The binder covers a patch of loops, edged by helices and a strand, on a thioredoxin family protein from Actinomycetes. It is a nanobody, numbered here sequentially along its chain. Nothing described has been made or assayed, so all structures and binding effects are computed predictions.

Target sequence: MTRQRRQIILLTQADCALCDHAKRVLVRVAADHPLAVEEIGLDTPAGRDLAVRHGVLFAPGVLLDGTPFGYGRLSEKKLRKALTRHAPPRTHE

Starting nanobody: EVQLVESGGGLVQPGGSLRLSCAASGSISNIDAMAWYRQAPGKGRELVAGIASDGSTNYADSVKGRFTISRDNAKNTLYLQMNSLRPEDTAVYYCAFREGADGGGWGPPYWGQGTLVTVSS

Here is the predicted structure of the unmutated complex.
């Protein structure tokens, strides 16, 4: 079986340099790990719900496979480590 | 354990001002972000404003130009200056603090119990 694609939700806002940094990190990591990245604005109902549910205090917020990963400046090293240790919720049964 | 205590809420007329405060009791050695949220009756809680350890800030579009988040470095206290208040600002306001974490993901933030702001003529 090939490695299953991991899901990233990136919570963003306008005029956000750290959001731009996070996008660049995600492009680099996607070259080595299969990722599906969805960007959701904090000014949308869905983005607000996710921010409250997961305690996102500052943009950008990052969810990995539906669970909180980080907010603010995204660390490429930390993300790569998490992708090698954690599998998504599994079983195709 | 750390407790966050909000104060400064109350009843105010439209166009008025209030200043909310949030102080931490106990020891927080490495705060990487602080924020104000609010929850209006019958609605979901929403992020109002945040401030990061480097002093950078963010605001919900609905409060830009009217609200100012700040912190007092000497007192480890978070503030929200609310000017030009409108009835739609009526809500319970909560502060939240988060410690920085080494090498792992994040844990949940500390939450205050909330302070009520009512804007009514």
């Amino acid at each position: 079986m090939t490695r299953q694609r991991r899901q990233i939700i990136l919570l963003t806002q306008a005029d956000c340099a750290l959001c731009d940094h996070a996008k660049r990190v995600l492009v680099r990591v996607a070259a080595d790990h299969p990722l599906a990245v969805e960007e959701i604005g904090l000014d949308t109902p869905a983005g607000r719900d996710l921010a409250v549910r997961h305690g996102v205090l500052f943009a950008p917020g990052v969810l990995l496979d539906g669970t909180p990963f980080g907010y603010g400046r995204l660390s490429e090293k930390k993300l790569r480590k998490a992708l090698t240790r954690h599998a998504p919720p599994r079983t195709h049964e | 354990e750390v407790q966050l205590v909000e104060s400064g809420g109350g009843l105010v007329q439209p166009g008025g001002s209030l200043r909310l405060s949030c102080a931490a009791s106990g020891s927080i050695s490495n705060i990487d972000a602080m924020a104000w949220y609010r929850q209006a009756p019958g609605k979901g809680r929403e992020l109002v404003a945040g401030i990061a350890s480097d002093g950078s800030t963010n605001y919900a579009d609905s409060v830009k130009g009217r609200f100012t988040i700040s912190r007092d470095n000497a007192k480890n206290t978070l503030y929200l200056q609310m000017n030009s208040l409108r009835p739609e600002d009526t809500a319970v306001y909560y502060c939240a603090f988060r410690e920085g974490a080494d090498g792992g993901g994040w844990g949940p933030p500390y939450w205050g119990q909330g302070t009520l702001v009512t804007v009514s003529s």

At the start, the binder's CDR1 and CDR2 rest on target Leu57, Phe58 and Tyr71. Its framework meets target Val52, and CDR3 reaches target His54, Gly55 and the stretch from Pro68 to Tyr71. The starting design is the first running best.

## Mutant 1: A33V

A33V is predicted to weaken binding. Ala33 in CDR1 nestles against target Leu57 and Tyr71, whereas with valine the binder finds no reliable placement. The space probably suits a methyl group better than a branched side chain.

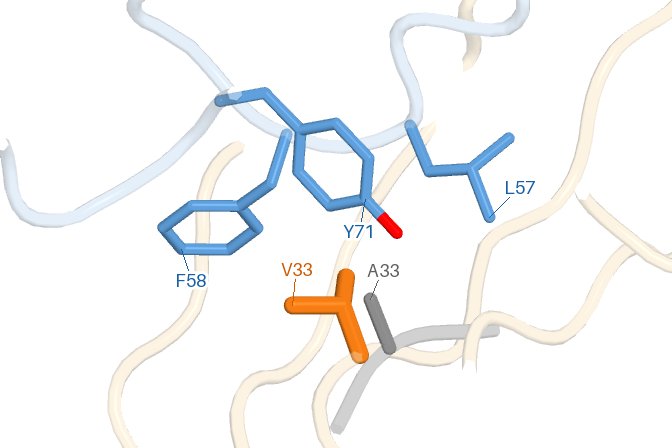
A33V near target Leu57, Phe58 and Tyr71, with the old side chain gray, the new one orange and target residues blue. The close-ups each come from a single predicted structure, whose polar contacts are dashed; the text goes by what most predictions agree on, which may be fewer bonds.

## Mutant 2: I51V, R98D

I51V with R98D leaves predicted binding about the same. Either residue at CDR2 position 51 only grazes target Phe58. In CDR3, Asp98 gives up arginine's hydrogen bond to the target Gly55 backbone and forms one to target Tyr71. Binder Ala96 gains contact with target Leu57, but binder Asp32 and Gly104 lose their hydrogen bonds to target Tyr71 and Lys78. These changes may cancel out, and the starting design stays.

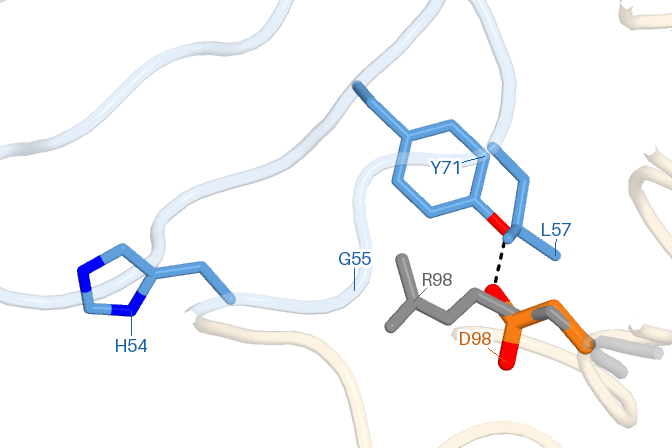
R98D beside target His54, Gly55, Leu57 and Tyr71.

## Mutant 3: G50V, A52Y

Together, G50V and A52Y are expected to hurt badly. In CDR2, Gly50 skims target Leu57 and Phe58, and Ala52 lies against that phenylalanine. The mutant has no dependable docking, perhaps because one or both larger side chains crowd these target residues.

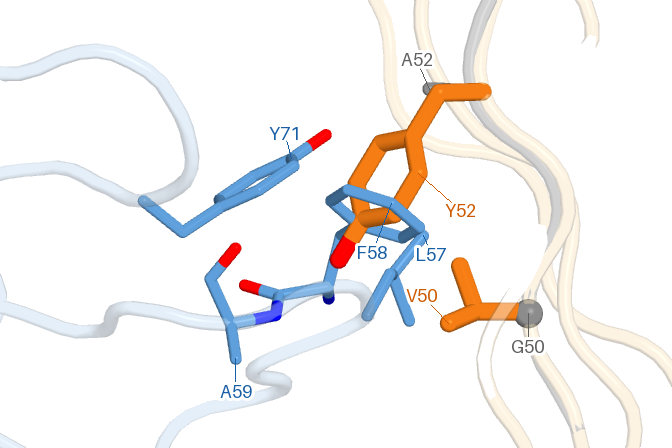
A52Y and G50V laid onto the earlier pose, near target Leu57, Phe58, Ala59 and Tyr71.

## Mutant 4: A33G, S56R, R98P

A33G, S56R and R98P are predicted to diminish binding sharply, and the binder's position becomes uncertain. Glycine removes the methyl that meets target Leu57 and Tyr71, while proline cannot supply Arg98's hydrogen bond to target Gly55. Arginine adds bulk and charge where CDR2's Ser56 brushes target Phe58. Any of these could contribute.

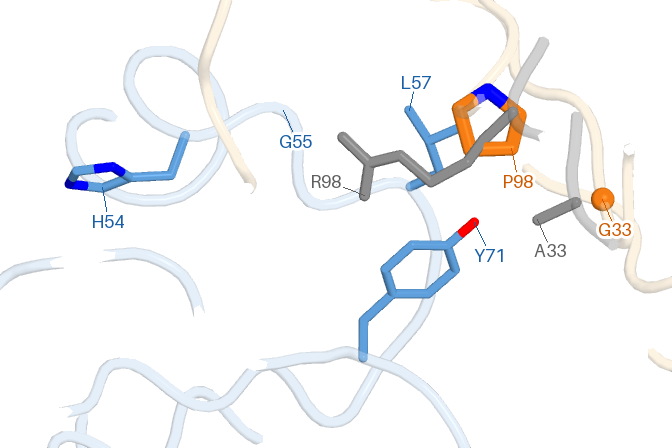
R98P and A33G laid onto the earlier pose, near target His54, Gly55, Leu57 and Tyr71.

## Mutant 5: D32L, I51M

The D32L and I51M mutant underperforms in silico, with no clear bound arrangement. Leucine cannot replace the hydrogen bond from CDR1's Asp32 to target Tyr71, although mutant 2 loses that bond without a net penalty. Ile51 hardly meets target Phe58, so the contacts leave the cause open.

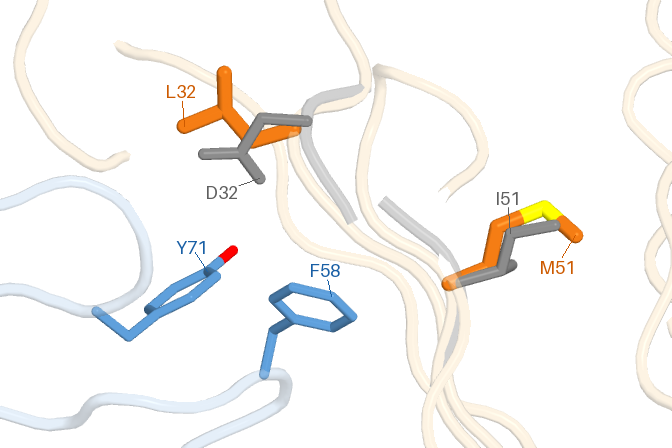
D32L and I51M laid onto the earlier pose, near target Phe58 and Tyr71.

## Mutant 6: R98D, W106Y

R98D with W106Y is predicted to improve binding, and both are carried forward. Asp98 again takes over the hydrogen bond to target Tyr71 from binder Asp32. Binder Ala96 and Pro109 gain contact with target Leu57, while binder Gly104 loses its bond to target Lys78.

In CDR3, Trp106 hydrogen bonds to the target His54 backbone and covers target Pro68 through Tyr71, yet Tyr106 holds no stable contact. The smaller ring may let the loop settle around Leu57, but neither substitution is tried alone.

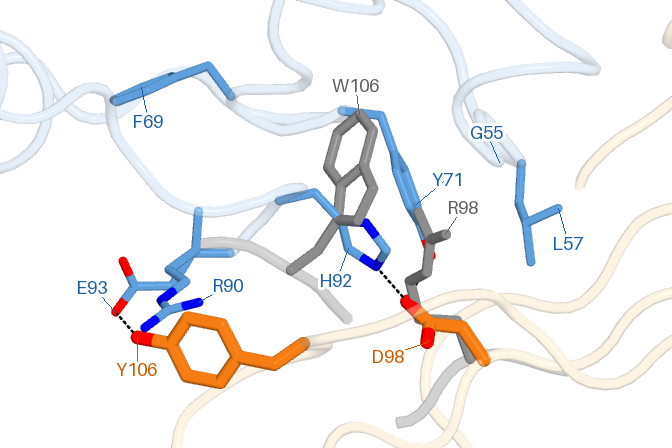
W106Y and R98D with target Gly55, Leu57, Phe69, Tyr71, Arg90, His92 and Glu93.

## Mutant 7: I51V, A52I, G105D

The combination of I51V, A52I and G105D outperforms the running best in silico and replaces it. Ile52 offers target Phe58 more hydrocarbon surface than alanine, a plausible source of the gain. Val51 remains peripheral, and Asp105 in CDR3 only brushes target His92, where glycine has no lasting contact. Binder Asn58 loses its packing against target Ala59. The credit cannot be divided among the substitutions.

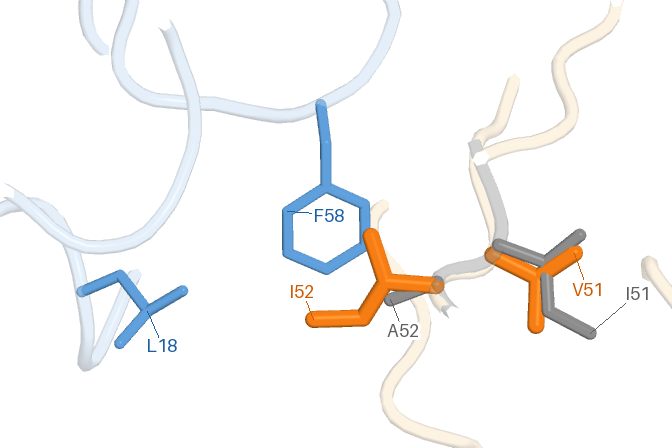
A52I and I51V near target Leu18 and Phe58.

## Mutant 8: N58Y, Y106L, P109H

N58Y, Y106L and P109H are predicted to impair binding severely, leaving no trustworthy placement. In the running best, CDR2's Asn58 lies against target Phe58 and hydrogen bonds to the target Ala59 backbone. Binder Tyr106 now rests on target Tyr71, and Pro109 covers target Gly55 and Leu57. Replacing an amide, an aromatic ring and a rigid proline at once may unsettle both loops.

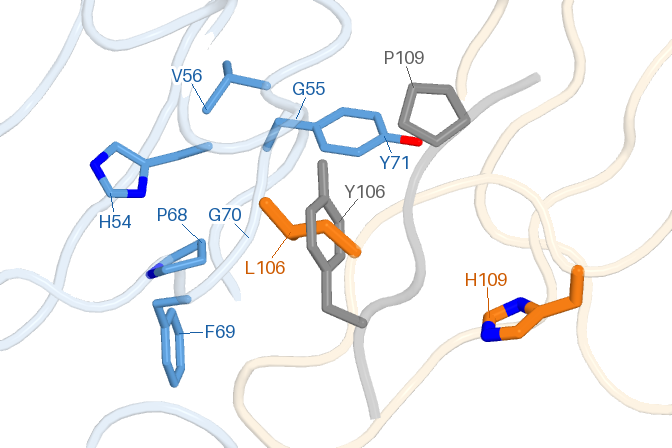
Y106L and P109H near target His54 to Val56 and Pro68 to Tyr71.

## Mutant 9: S56G, F97L, Y106F

S56G, F97L and Y106F together are expected to hurt. Binder positions 56 and 97 stay at the fringes of target Phe58 and Leu57, respectively. Phe106 spreads across target Pro68 through Tyr71, reaching further than tyrosine does. That wider contact brings no net benefit, and the contacts do not explain the decline.

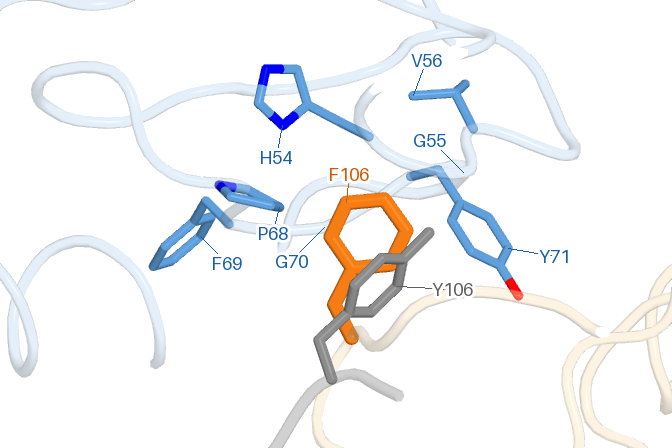
Y106F beside target His54 to Val56 and Pro68 to Tyr71.

## Mutant 10: V51I, I52K, Y106W

Combining V51I, I52K and Y106W is predicted to weaken binding. Trp106 regains its hydrogen bond to the target His54 backbone and a broad hydrophobic footprint, while position 51 stays marginal. Lys52 still leans on target Phe58, but its charged, flexible side chain may suit that ring less well than isoleucine. Tryptophan could also carry a cost of its own.

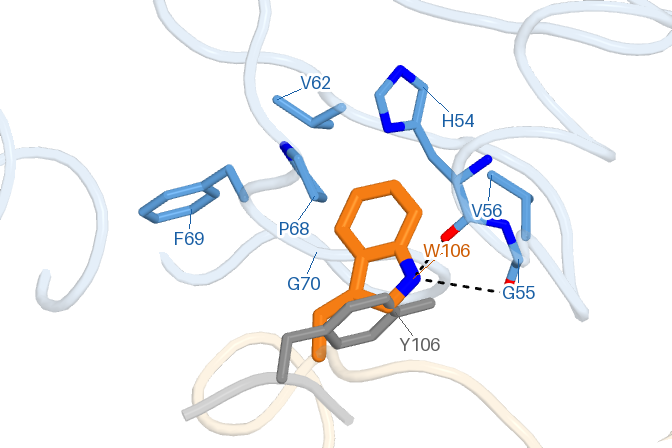
Y106W among target His54 to Val56, Val62 and Pro68 to Gly70.

## Mutant 11: A96V

A96V is predicted to diminish binding greatly. At the base of CDR3, valine touches target Leu57 just as alanine does, but binder Pro109 loses contact with both target Gly55 and Leu57. The extra methyl groups appear to wedge the loop away from the surface.

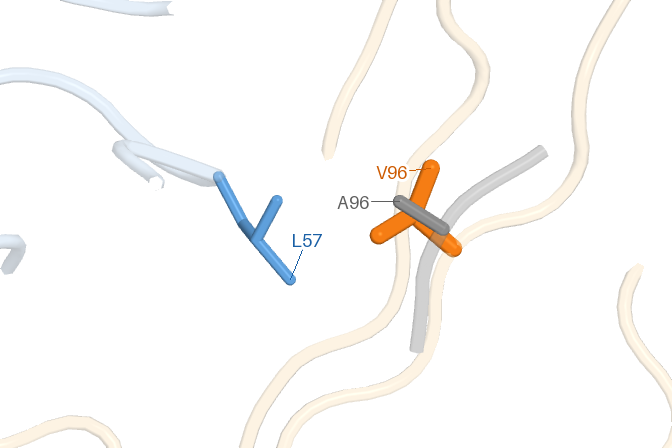
A96V against target Leu57.

## Mutant 12: A101L

A101L is predicted to boost binding and joins the running best. Neither alanine nor leucine at this CDR3 position keeps contact with the target. However, binder Asp105 now forms a salt bridge with target Lys78, so leucine may act indirectly, favoring a loop shape that brings the charges together.

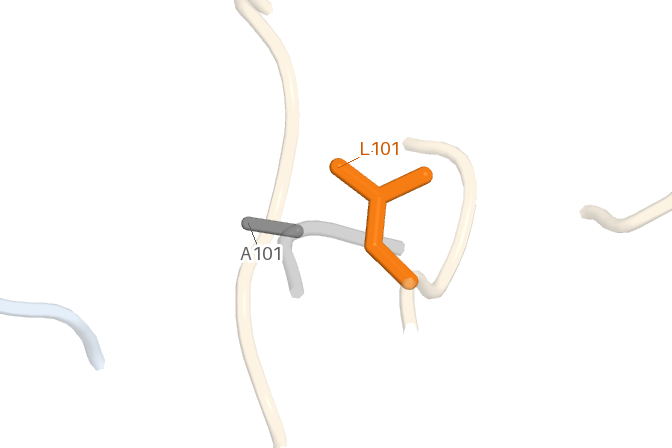
A101L with the old binder laid onto the new pose and no target residue close enough to be drawn.

## Mutant 13: D98P, D105G, Y106W

With D98P, D105G and Y106W, the design underperforms by a wide margin in silico. Pro98 keeps contact with target Leu57 but loses the packing and hydrogen bond to target Tyr71. Gly105 cannot pair with target Lys78. Binder Arg45 and Ala96 also lose contact with target Val52 and Leu57, respectively. Trp106's broader coverage apparently cannot offset these losses.

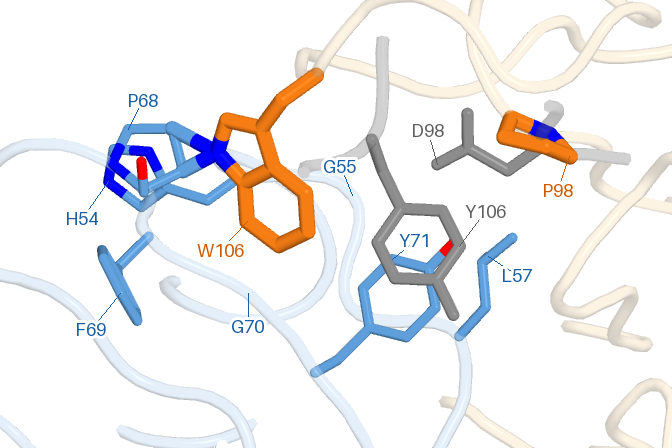
Y106W and D98P near target His54, Gly55, Leu57 and Pro68 to Tyr71, with the old binder laid onto the new pose.

## Mutant 14: I52K, D105G, Y106W

I52K, D105G and Y106W are predicted to impair binding heavily. As in mutant 10, Lys52 meets target Phe58, and Trp106 hydrogen bonds to target His54 amid extensive packing. Gly105 merely skims target Pro68 and Phe69, and the salt bridge to target Lys78 is gone. That loss may explain the steeper drop here, although the backgrounds differ.

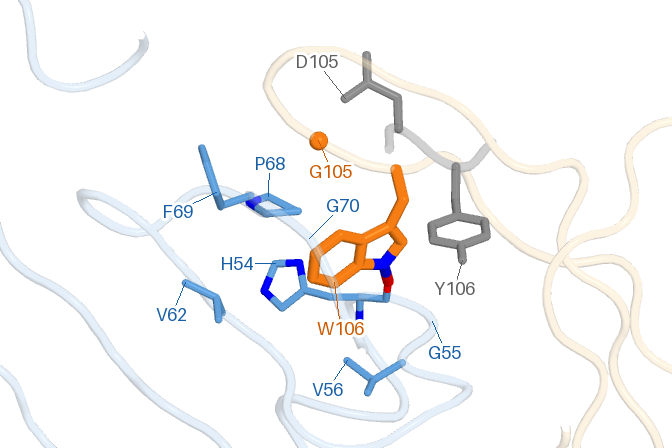
Y106W and D105G near target His54 to Val56, Val62 and Pro68 to Gly70, with the old binder laid onto the new pose.

## Mutant 15: P109V

On its own, P109V is expected to hurt. Valine retains contact with target Leu57 but not Gly55. Binder Tyr106 picks up target Pro68, while framework Lys64 loses a salt bridge to target Asp15. Proline's ring probably both fits this spot and steadies the binder's orientation.

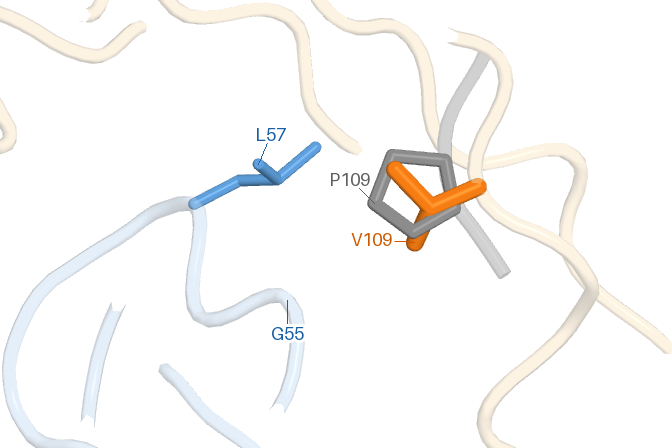
P109V beside target Gly55 and Leu57.

## Mutant 16: S56W, G104R

The pairing of S56W and G104R underperforms in silico. Trp56 reaches target Ala17, Leu18 and Phe58, where serine hardly touches. Arg104 makes no persistent contact, whereas glycine grazes target Lys78. A positive charge near that lysine, or lost loop flexibility, might outweigh the added packing, though tryptophan could itself fit poorly.

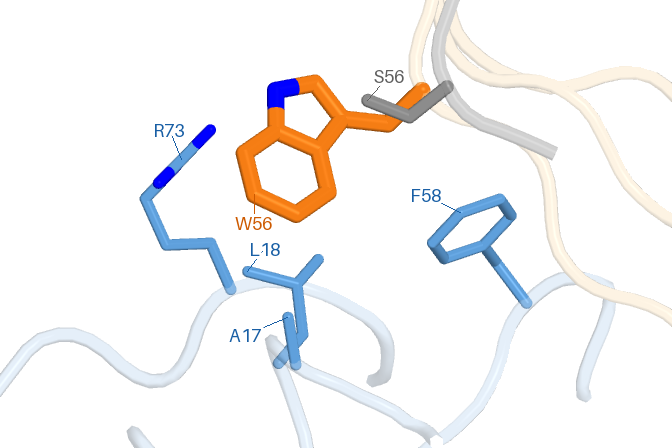
S56W near target Ala17, Leu18, Phe58 and Arg73.

## Mutant 17: G50V, G103N

G50V plus G103N is predicted to weaken binding markedly, and no convincing complex emerges. Gly50 sits close to target Leu57 and Phe58, and CDR3's Gly103 brushes target Lys78. Both mutants containing Val50 fare badly, which suggests there is little room here, but each carries another substitution.

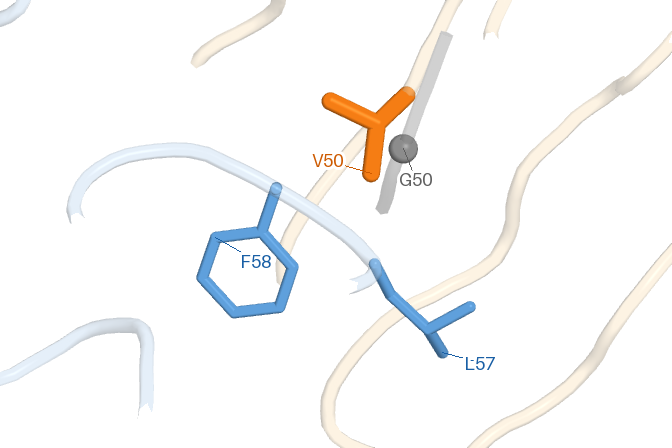
G50V next to target Leu57 and Phe58.

## Mutant 18: M34P

A large loss of binding is predicted for M34P, with the docking left unresolved. Met34 in CDR1 scarcely contacts target Leu57, but its neighbors Ala33 and Ala35 both press against it. Proline removes a backbone hydrogen bond donor and probably distorts the strand that positions them.

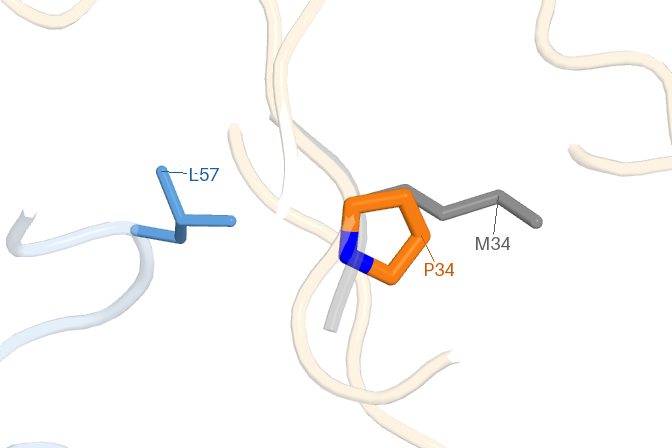
M34P laid onto the earlier pose, near target Leu57.

## The overall best

Mutant 12 is the overall best, carrying I51V, A52I, R98D, A101L, G105D and W106Y. It far outperforms the starting design in silico, and its interface is modelled with confidence.

Final nanobody: EVQLVESGGGLVQPGGSLRLSCAASGSISNIDAMAWYRQAPGKGRELVAGVISDGSTNYADSVKGRFTISRDNAKNTLYLQMNSLRPEDTAVYYCAFDEGLDGGDYGPPYWGQGTLVTVSS

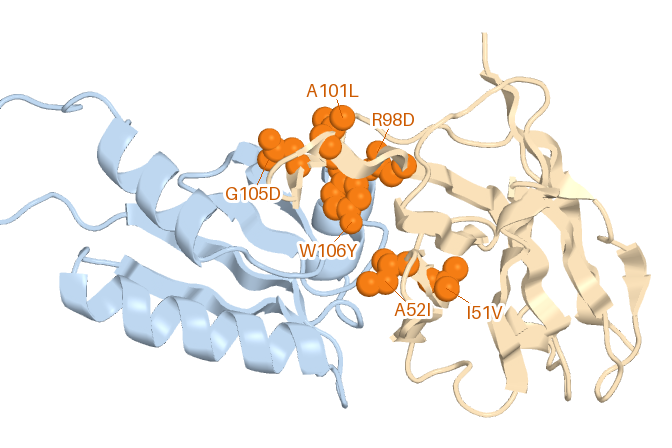
The final complex, with the target pale blue, the binder pale orange and side chains that differ from the start as orange spheres.

## What this target wants

The predictions favor a snug, nonpolar enclosure for target Leu57, built from binder Ala33, Ala35, Leu47, Ala96 and Pro109. Valine at 33, 96 or 109 is disfavored, as is proline at 34, and glycine is the safer choice at 50. Target Phe58 appears well served by hydrophobic Ile52 alongside Asn58, which also hydrogen bonds to the target Ala59 backbone.

Around this core, the favored design uses matched polar partners. Binder Asp98 hydrogen bonds to target Tyr71, and Asp105 pairs with target Lys78, apparently helped by Leu101. In the framework, Glu46 and Lys64 form salt bridges with target Arg48 and Asp15, while Tyr37 hydrogen bonds to the target backbone at Ala51 and Val56.

Tyrosine is the best-supported residue at binder position 106, although its alternatives, like lysine at 52, are only tried in combinations. Overall, the predictions favor preserving the close fit around target Leu57 and the polar pairings over adding large side chains for extra contact.